Side-chain changes in a nanobody directed at a helical face of an Hsp20 family protein

A helical surface that mixes aromatic and aliphatic side chains with acidic and basic ones poses a chemical problem: a binder must cover the greasy parts without stranding charges away from water. The site examined here lay on an Hsp20 family protein from Pseudomonadota, and the binder was a nanobody. All structures and outcomes came from computer prediction of each variant's interface, and none was measured.

Target sequence: MQPAASARENPAPVPTPVRVRRKFSEAFEQVEERIRELAYRLFLGREPDEGDSVSDWLQAQAQVLSPIALVVKDQKKRIVVEGDLKGFNPGDIEVEVGANELRVFGSHTEMTNAKKAGGTNTSTRESHFYQSLPLPCEVDFDACKATLLKNGKLKITLQKKTDAR

Starting nanobody sequence: QVQLVESGGGLVQPGGSLRLSCVDSRSIDNVVLVNWYRQAPGKERELVAALIEDELTDYADSVKGRFTISRDNAKNTVYLQMRDLKPEDTAVYYCNLLHLFEGKPTPWGQGTQVTVSS

Residues were numbered sequentially along each chain, without an antibody numbering scheme. Every change was made in the nanobody, and each variant was compared with the working design, the best obtained up to that round.

Round 1 combined p.Leu56Arg in CDR2 with p.Leu98Phe, p.Leu100Ile and p.Phe101Pro in CDR3. Leu56 had rested on target Tyr40, Leu98 on target Trp57 and Leu58, and Leu100 on target Phe28 and Glu32. Phe101 had lain against target Phe28, Glu32, Ile35, Leu65 and Tyr130, with a backbone hydrogen bond to Gln61. The calculation strongly disfavored the set and gave no reliable complex. Losing the broadly engaged ring was a plausible cause, although no single change could be blamed.

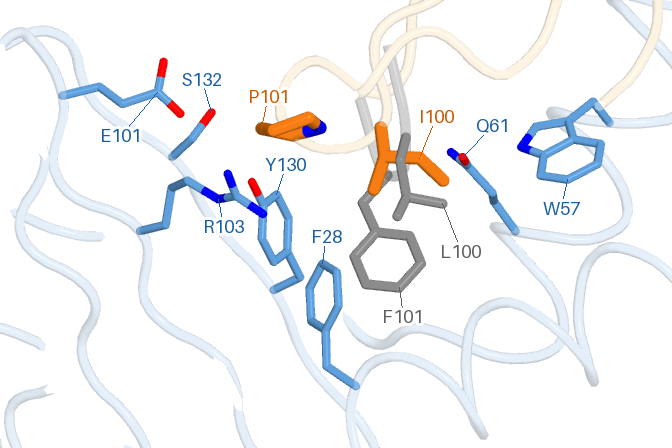
Changes p.Phe101Pro and p.Leu100Ile, overlaid on the earlier pose near target Phe28, Trp57, Gln61 and Tyr130, with old side chains in gray, new ones in orange and target residues in blue. Only one of the repeated predictions is pictured each time, with dashes for its possible hydrogen bonds; some don't hold up in repeat predictions, and the text doesn't count them.

Round 2 introduced p.Leu33Ile, p.Glu53Asp, p.Asp58Tyr and p.Leu98Lys. Besides Leu98, these replaced Leu33 of CDR1, which had touched target Ser53, Val54 and Trp57, and Asp58 of CDR2, which had grazed target Phe43. Glu53, also in CDR2, had lain on target Arg36 and Trp57, near the like charge of target Glu32. This variant was heavily disfavored and could not be placed with confidence. A charged lysine on a nonpolar patch may have contributed.

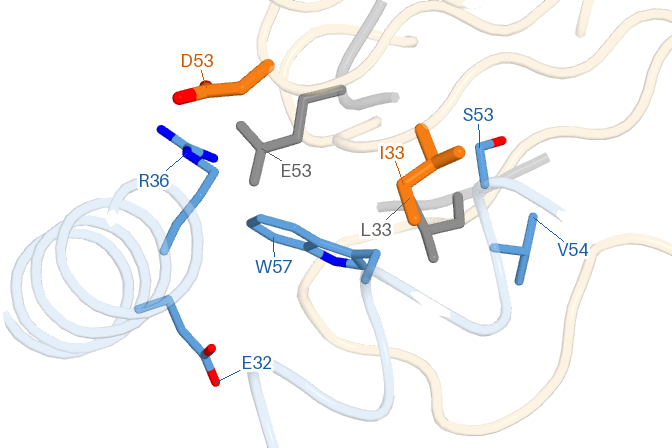
Changes p.Leu33Ile and p.Glu53Asp beside target Glu32, Arg36, Ser53, Val54 and Trp57.

Round 3 made p.Leu56Glu, p.Asp58Asn, p.Leu100Phe and p.Pro105Asn, at positions that had met target Tyr40, Phe43, the Phe28 and Glu32 pair, and Val54, respectively. The combination was disfavored by a wide margin, leaving the binding geometry uncertain. Polar replacements for Leu56 and Pro105, or crowding at nanobody position 100, were possible explanations.

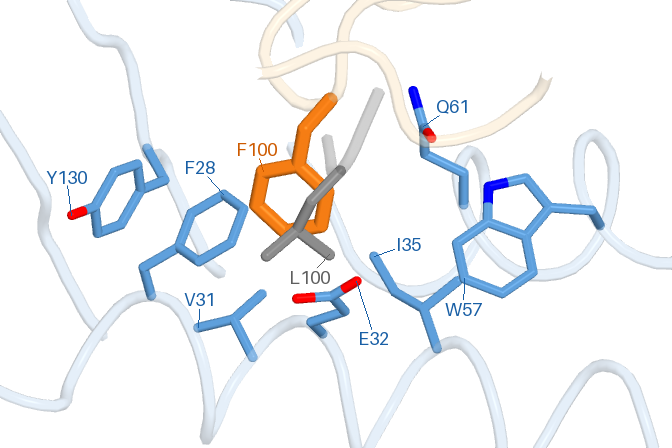
Change p.Leu100Phe among target Phe28, Val31, Glu32, Ile35 and Trp57.

Round 4 tested p.Arg26Tyr, at a CDR1 residue with no stable contact to the target. The calculation was essentially indifferent, and the starting design was retained. The tyrosine also found no steady partner, consistent with a position outside the interface. Contacts shifted elsewhere, including loss of that between Leu56 and target Tyr40, without net effect.

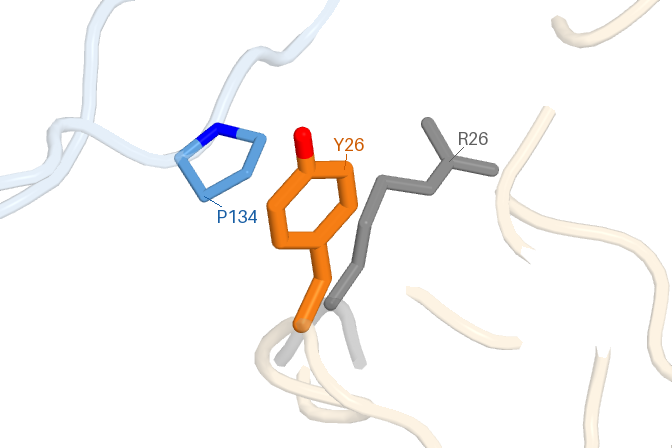
Change p.Arg26Tyr near target Pro134, with the earlier nanobody overlaid on the new pose.

In round 5, p.Leu98Ile altered the CDR3 residue lying on target Trp57 and Leu58. Although it merely exchanged isomers, the change was strongly disfavored, and no dependable pose emerged. Isoleucine branches closer to the backbone, so the position probably required leucine's shape as well as its hydrophobicity.

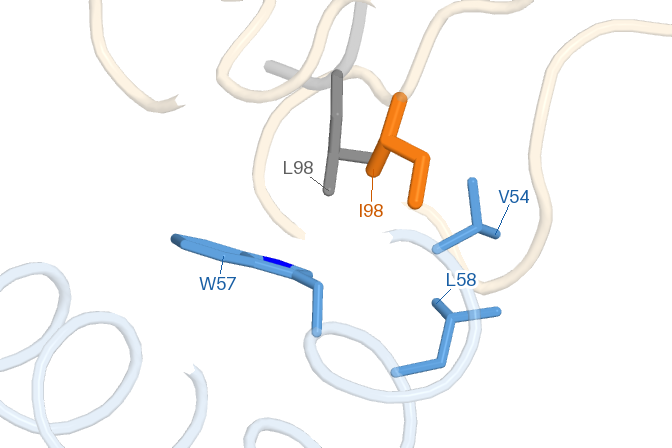
Change p.Leu98Ile beside target Val54, Trp57 and Leu58.

Round 6 applied p.Glu53Phe to the acidic residue that had lain on target Arg36 and Trp57, close to target Glu32. The calculation strongly favored this variant, which became the working design. The ring packed against target Ala39, Tyr40, Ser53 and Trp57, while the backbone hydrogen-bonded to target Arg36. The change likely both relieved charge repulsion and covered an aromatic patch between helices.

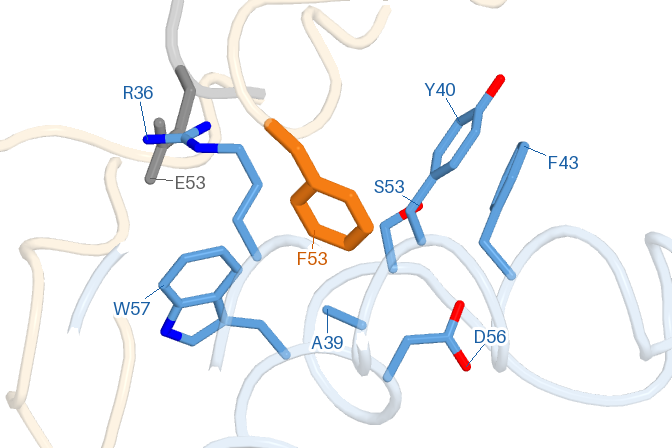
Change p.Glu53Phe among target Arg36, Ala39, Tyr40, Ser53 and Trp57.

Round 7 examined p.Glu102Gly in CDR3, where the glutamate's backbone had hydrogen-bonded to target Gln61. The result was plainly disfavored. Glycine held no steady contact, and Leu98 shifted from target Leu58 toward Val54. Because glycine retains the backbone groups needed for such a bond, added loop flexibility was a likelier cause than a missing partner.

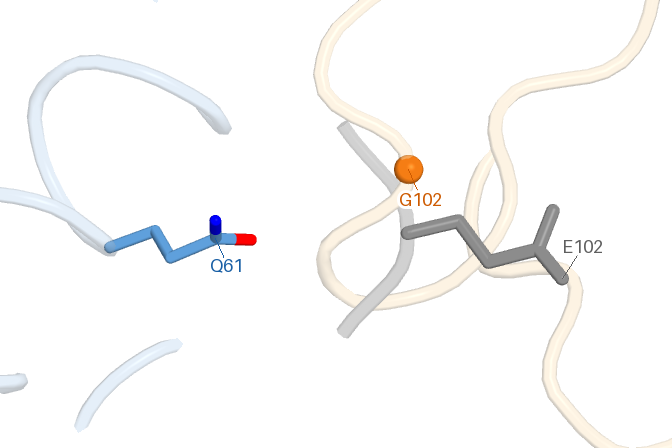
Change p.Glu102Gly near target Gln61.

Round 8 tried p.Leu33Ile alone, on a leucine that by then touched target Ser53 and Val54. It was neither favored nor disfavored and was not adopted. Isoleucine kept the same partners, suggesting that branching mattered little here.

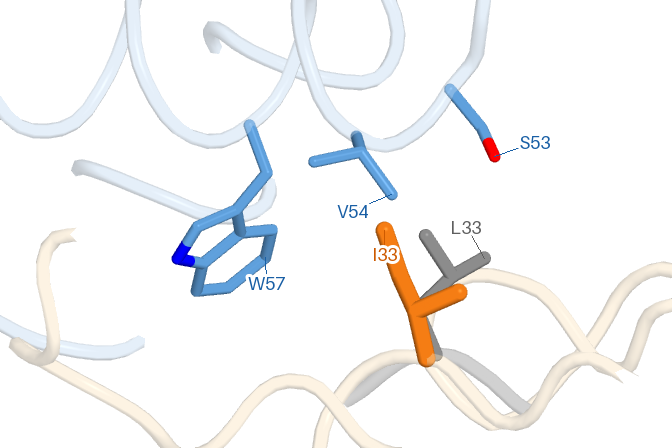
Change p.Leu33Ile beside target Ser53, Val54 and Trp57.

In round 9, p.Phe53Ser replaced the ring that had covered target Ala39, Tyr40, Ser53 and Trp57. The calculation disfavored the serine. It hydrogen-bonded to target Glu32 and Arg36 and still touched Trp57, but no longer reached the rest of the patch. Serine is also uncharged, so the result implied that phenylalanine offered more than removal of an acid.

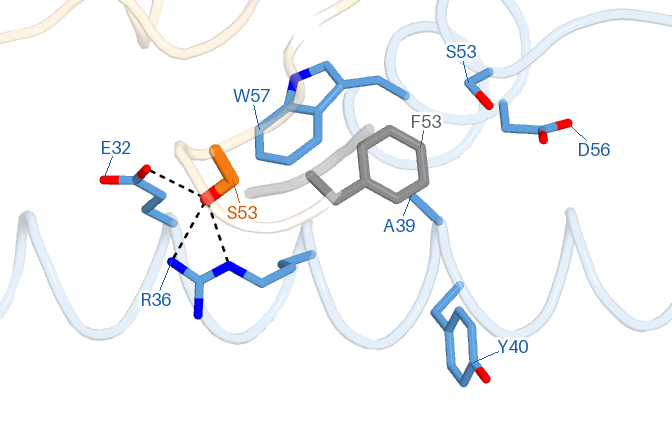
Change p.Phe53Ser among target Glu32, Arg36, Ala39, Tyr40 and Trp57.

Round 10 joined p.Val32Leu, p.Ile52Leu, p.Phe53Ala and p.Leu56Ile. Around the patch covered by Phe53, Val32 of CDR1 had touched target Trp57, Ile52 of CDR2 target Phe43 and Ser53, and Leu56 target Tyr40 and Phe43. The group was sharply disfavored, with no trustworthy arrangement of the chains. Removing the ring probably contributed, though its effect could not be separated from the reshaping of its neighbors.

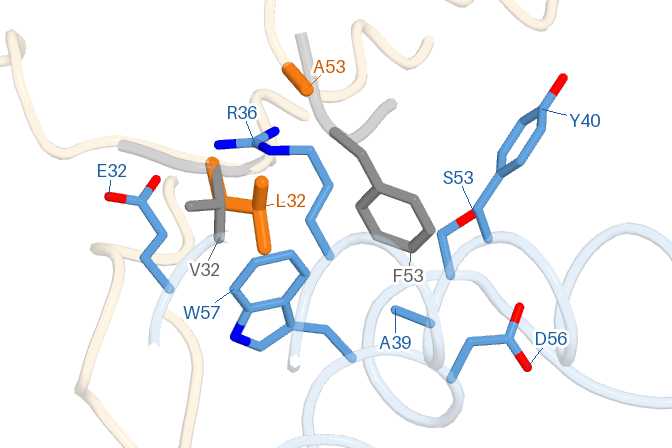
Changes p.Phe53Ala and p.Val32Leu, overlaid on the earlier pose near target Arg36, Ala39, Tyr40 and Trp57.

Round 11 made p.Leu56Gly, removing the side chain that had rested on target Tyr40 and Phe43. This too was strongly disfavored, and the model settled on no clear complex. Lost nonpolar cover, a looser CDR2, or both could have been responsible.

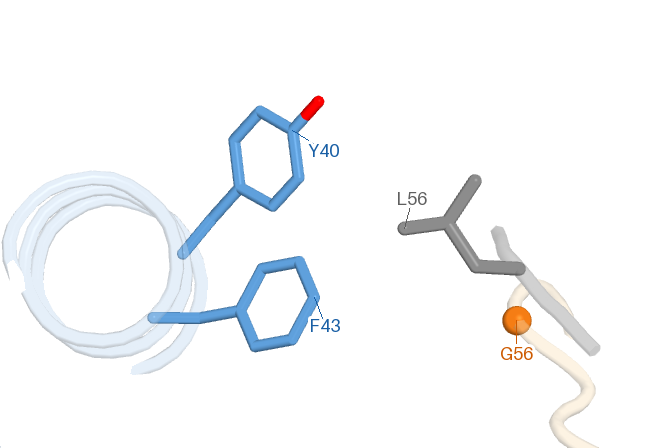
Change p.Leu56Gly beside target Tyr40 and Phe43.

Round 12 brought together p.Leu33Val, p.Ile52Arg, p.Asp54Gly and p.Gly103Thr. Leu33 had contacted target Ser53 and Val54, and Ile52 target Phe43 and Ser53. Asp54 of CDR2 had only brushed target Arg36, and Gly103 of CDR3 target Leu58 and Gln61. The set was favored by the calculation and was carried forward whole. Val33 and Arg52 kept their predecessors' partners, and Arg52 added a hydrogen bond to target Ser53 despite the nearby like charge of target Arg46. Gly54 and Thr103 remained peripheral, while Phe53 extended to target Phe43 and Asp56, and Leu98 to target Val54. A closer-fitting CDR2 may have explained the gain, but no individual change could be credited.

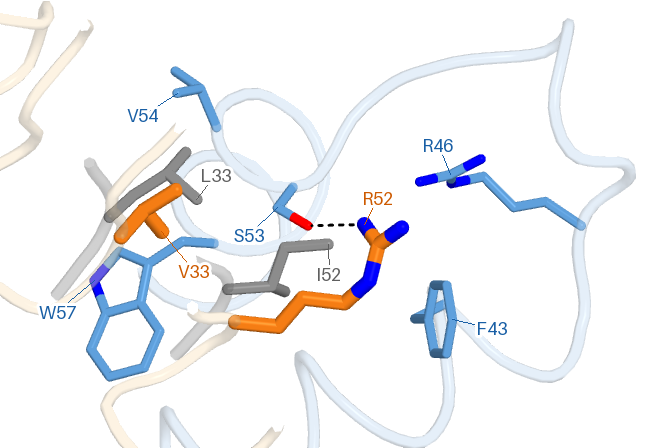
Changes p.Ile52Arg and p.Leu33Val beside target Phe43, Arg46, Ser53 and Val54.

Round 13 repeated p.Glu102Gly in the new working design, where Glu102 still bonded through its backbone to target Gln61. The calculation again disfavored it. This time the hydrogen bond survived, so the contacts did not explain the loss, and flexibility remained a tentative reason.

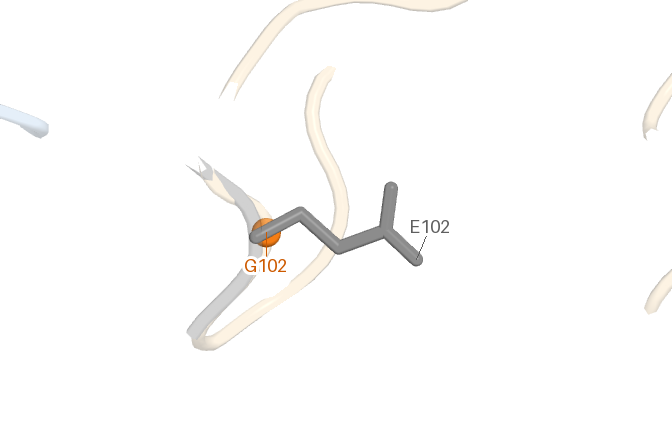
Change p.Glu102Gly in the nanobody.

Round 14 comprised p.Val32Trp, p.Arg52Val, p.Glu102Val and p.Thr103Trp. The original residues had met, in order, target Trp57, the Phe43 and Ser53 pair, Gln61 and, faintly, Leu58. The variant was heavily disfavored and yielded no credible pose. The bulky tryptophans may have crowded the interface, and valine could not supply the arginine's side-chain hydrogen bonding.

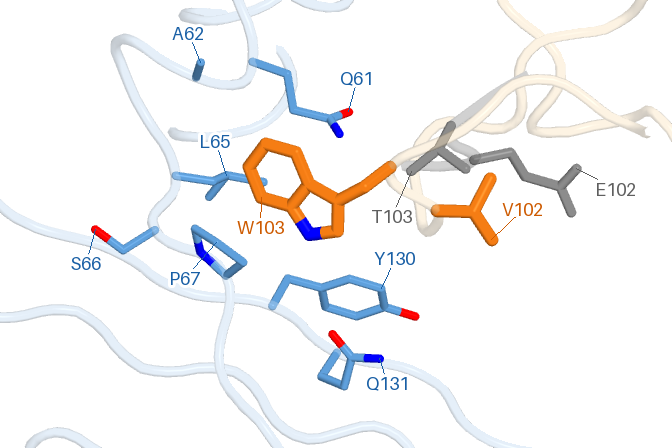
Changes p.Thr103Trp and p.Glu102Val near target Gln61, Ala62, Leu65 and Tyr130.

In round 15, p.Val33Ala shortened the residue lying on target Ser53 and Val54. The calculation showed no real preference, so valine stayed. Alanine kept both partners. Nanobody Val34 and Asn35 gained hydrogen bonds to target Ser53 and Asp52, respectively, while Phe53 and Phe101 lost some packing, and these shifts may have offset each other.

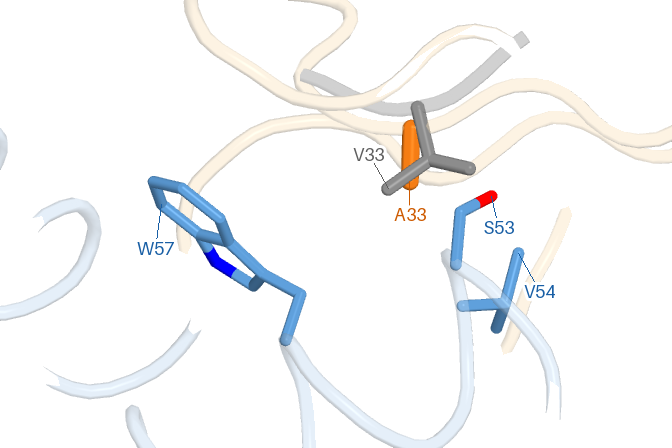
Change p.Val33Ala beside target Ser53, Val54 and Trp57.

Round 16 tested p.Phe53Pro, on a ring that now spanned target Ala39, Tyr40, Phe43, Ser53, Asp56 and Trp57. Proline was plainly disfavored. It touched only target Arg36 and Trp57, and the backbone hydrogen bond to Arg36 disappeared. Like serine, it was probably too small to cover the patch.

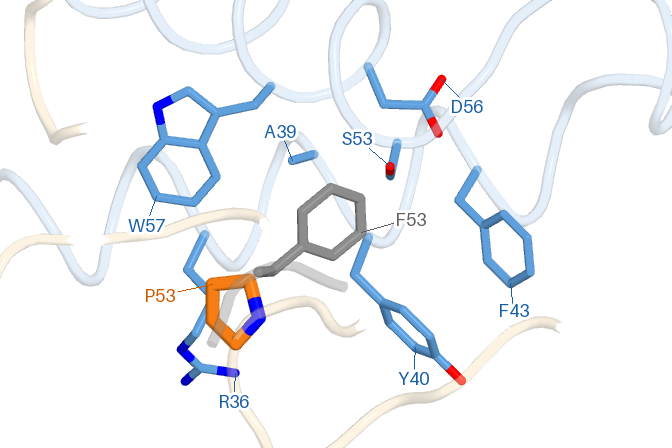
Change p.Phe53Pro among target Arg36, Ala39, Tyr40, Phe43 and Trp57.

Round 17 introduced p.Glu102Gln at the residue whose backbone engaged target Gln61. The outcome was effectively unchanged, and glutamate was retained. Glutamine preserved the bond, suggesting that the negative charge was dispensable.

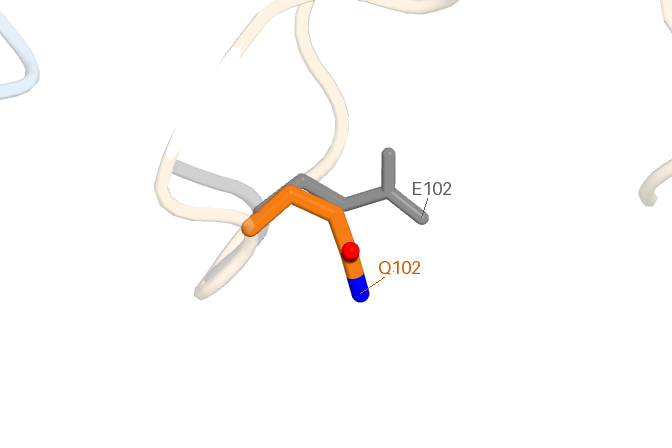
Change p.Glu102Gln in the nanobody.

The best design overall came from round 12 and carried p.Leu33Val, p.Ile52Arg, p.Glu53Phe, p.Asp54Gly and p.Gly103Thr. It was strongly favored over the start, although its predicted interface was only moderately confident.

Final nanobody sequence: QVQLVESGGGLVQPGGSLRLSCVDSRSIDNVVVVNWYRQAPGKERELVAALRFGELTDYADSVKGRFTISRDNAKNTVYLQMRDLKPEDTAVYYCNLLHLFETKPTPWGQGTQVTVSS

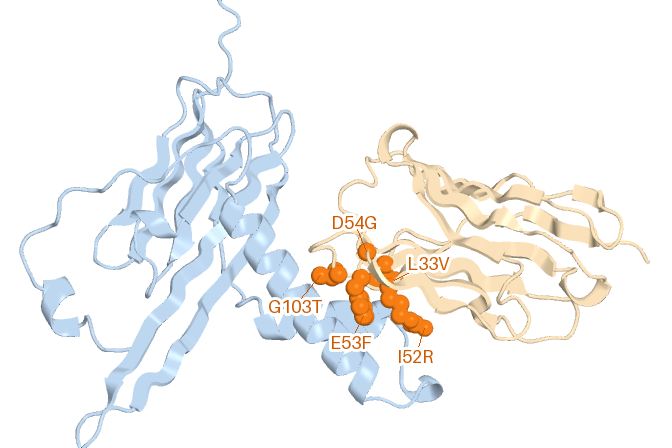
The whole final complex, with the target in pale blue, the nanobody in pale orange and side chains that differ from the start as orange spheres.

Overall, the predictions favored well-fitted nonpolar cover of the target's helices. They favored phenylalanine at nanobody position 53, against target Tyr40, Phe43 and Trp57, along with Leu56 on target Tyr40 and Leu98 on target Val54, Trp57 and Leu58. Val32, Leu100, Pro105 and Phe101, the last reaching target Phe28, Ile35, Leu65 and Tyr130, completed the modelled nonpolar surface but were never changed alone. Polar support came from Arg52 bonding to target Ser53, an untested salt bridge between Glu55 and target Arg36, and CDR3 backbone bonds to target Gln61. Nanobody position 33 tolerated aliphatic residues of several sizes, and position 102 accepted glutamate or glutamine. The calculation argued against an acidic or small residue at position 53, isoleucine at 98, and glycine at 56 or 102.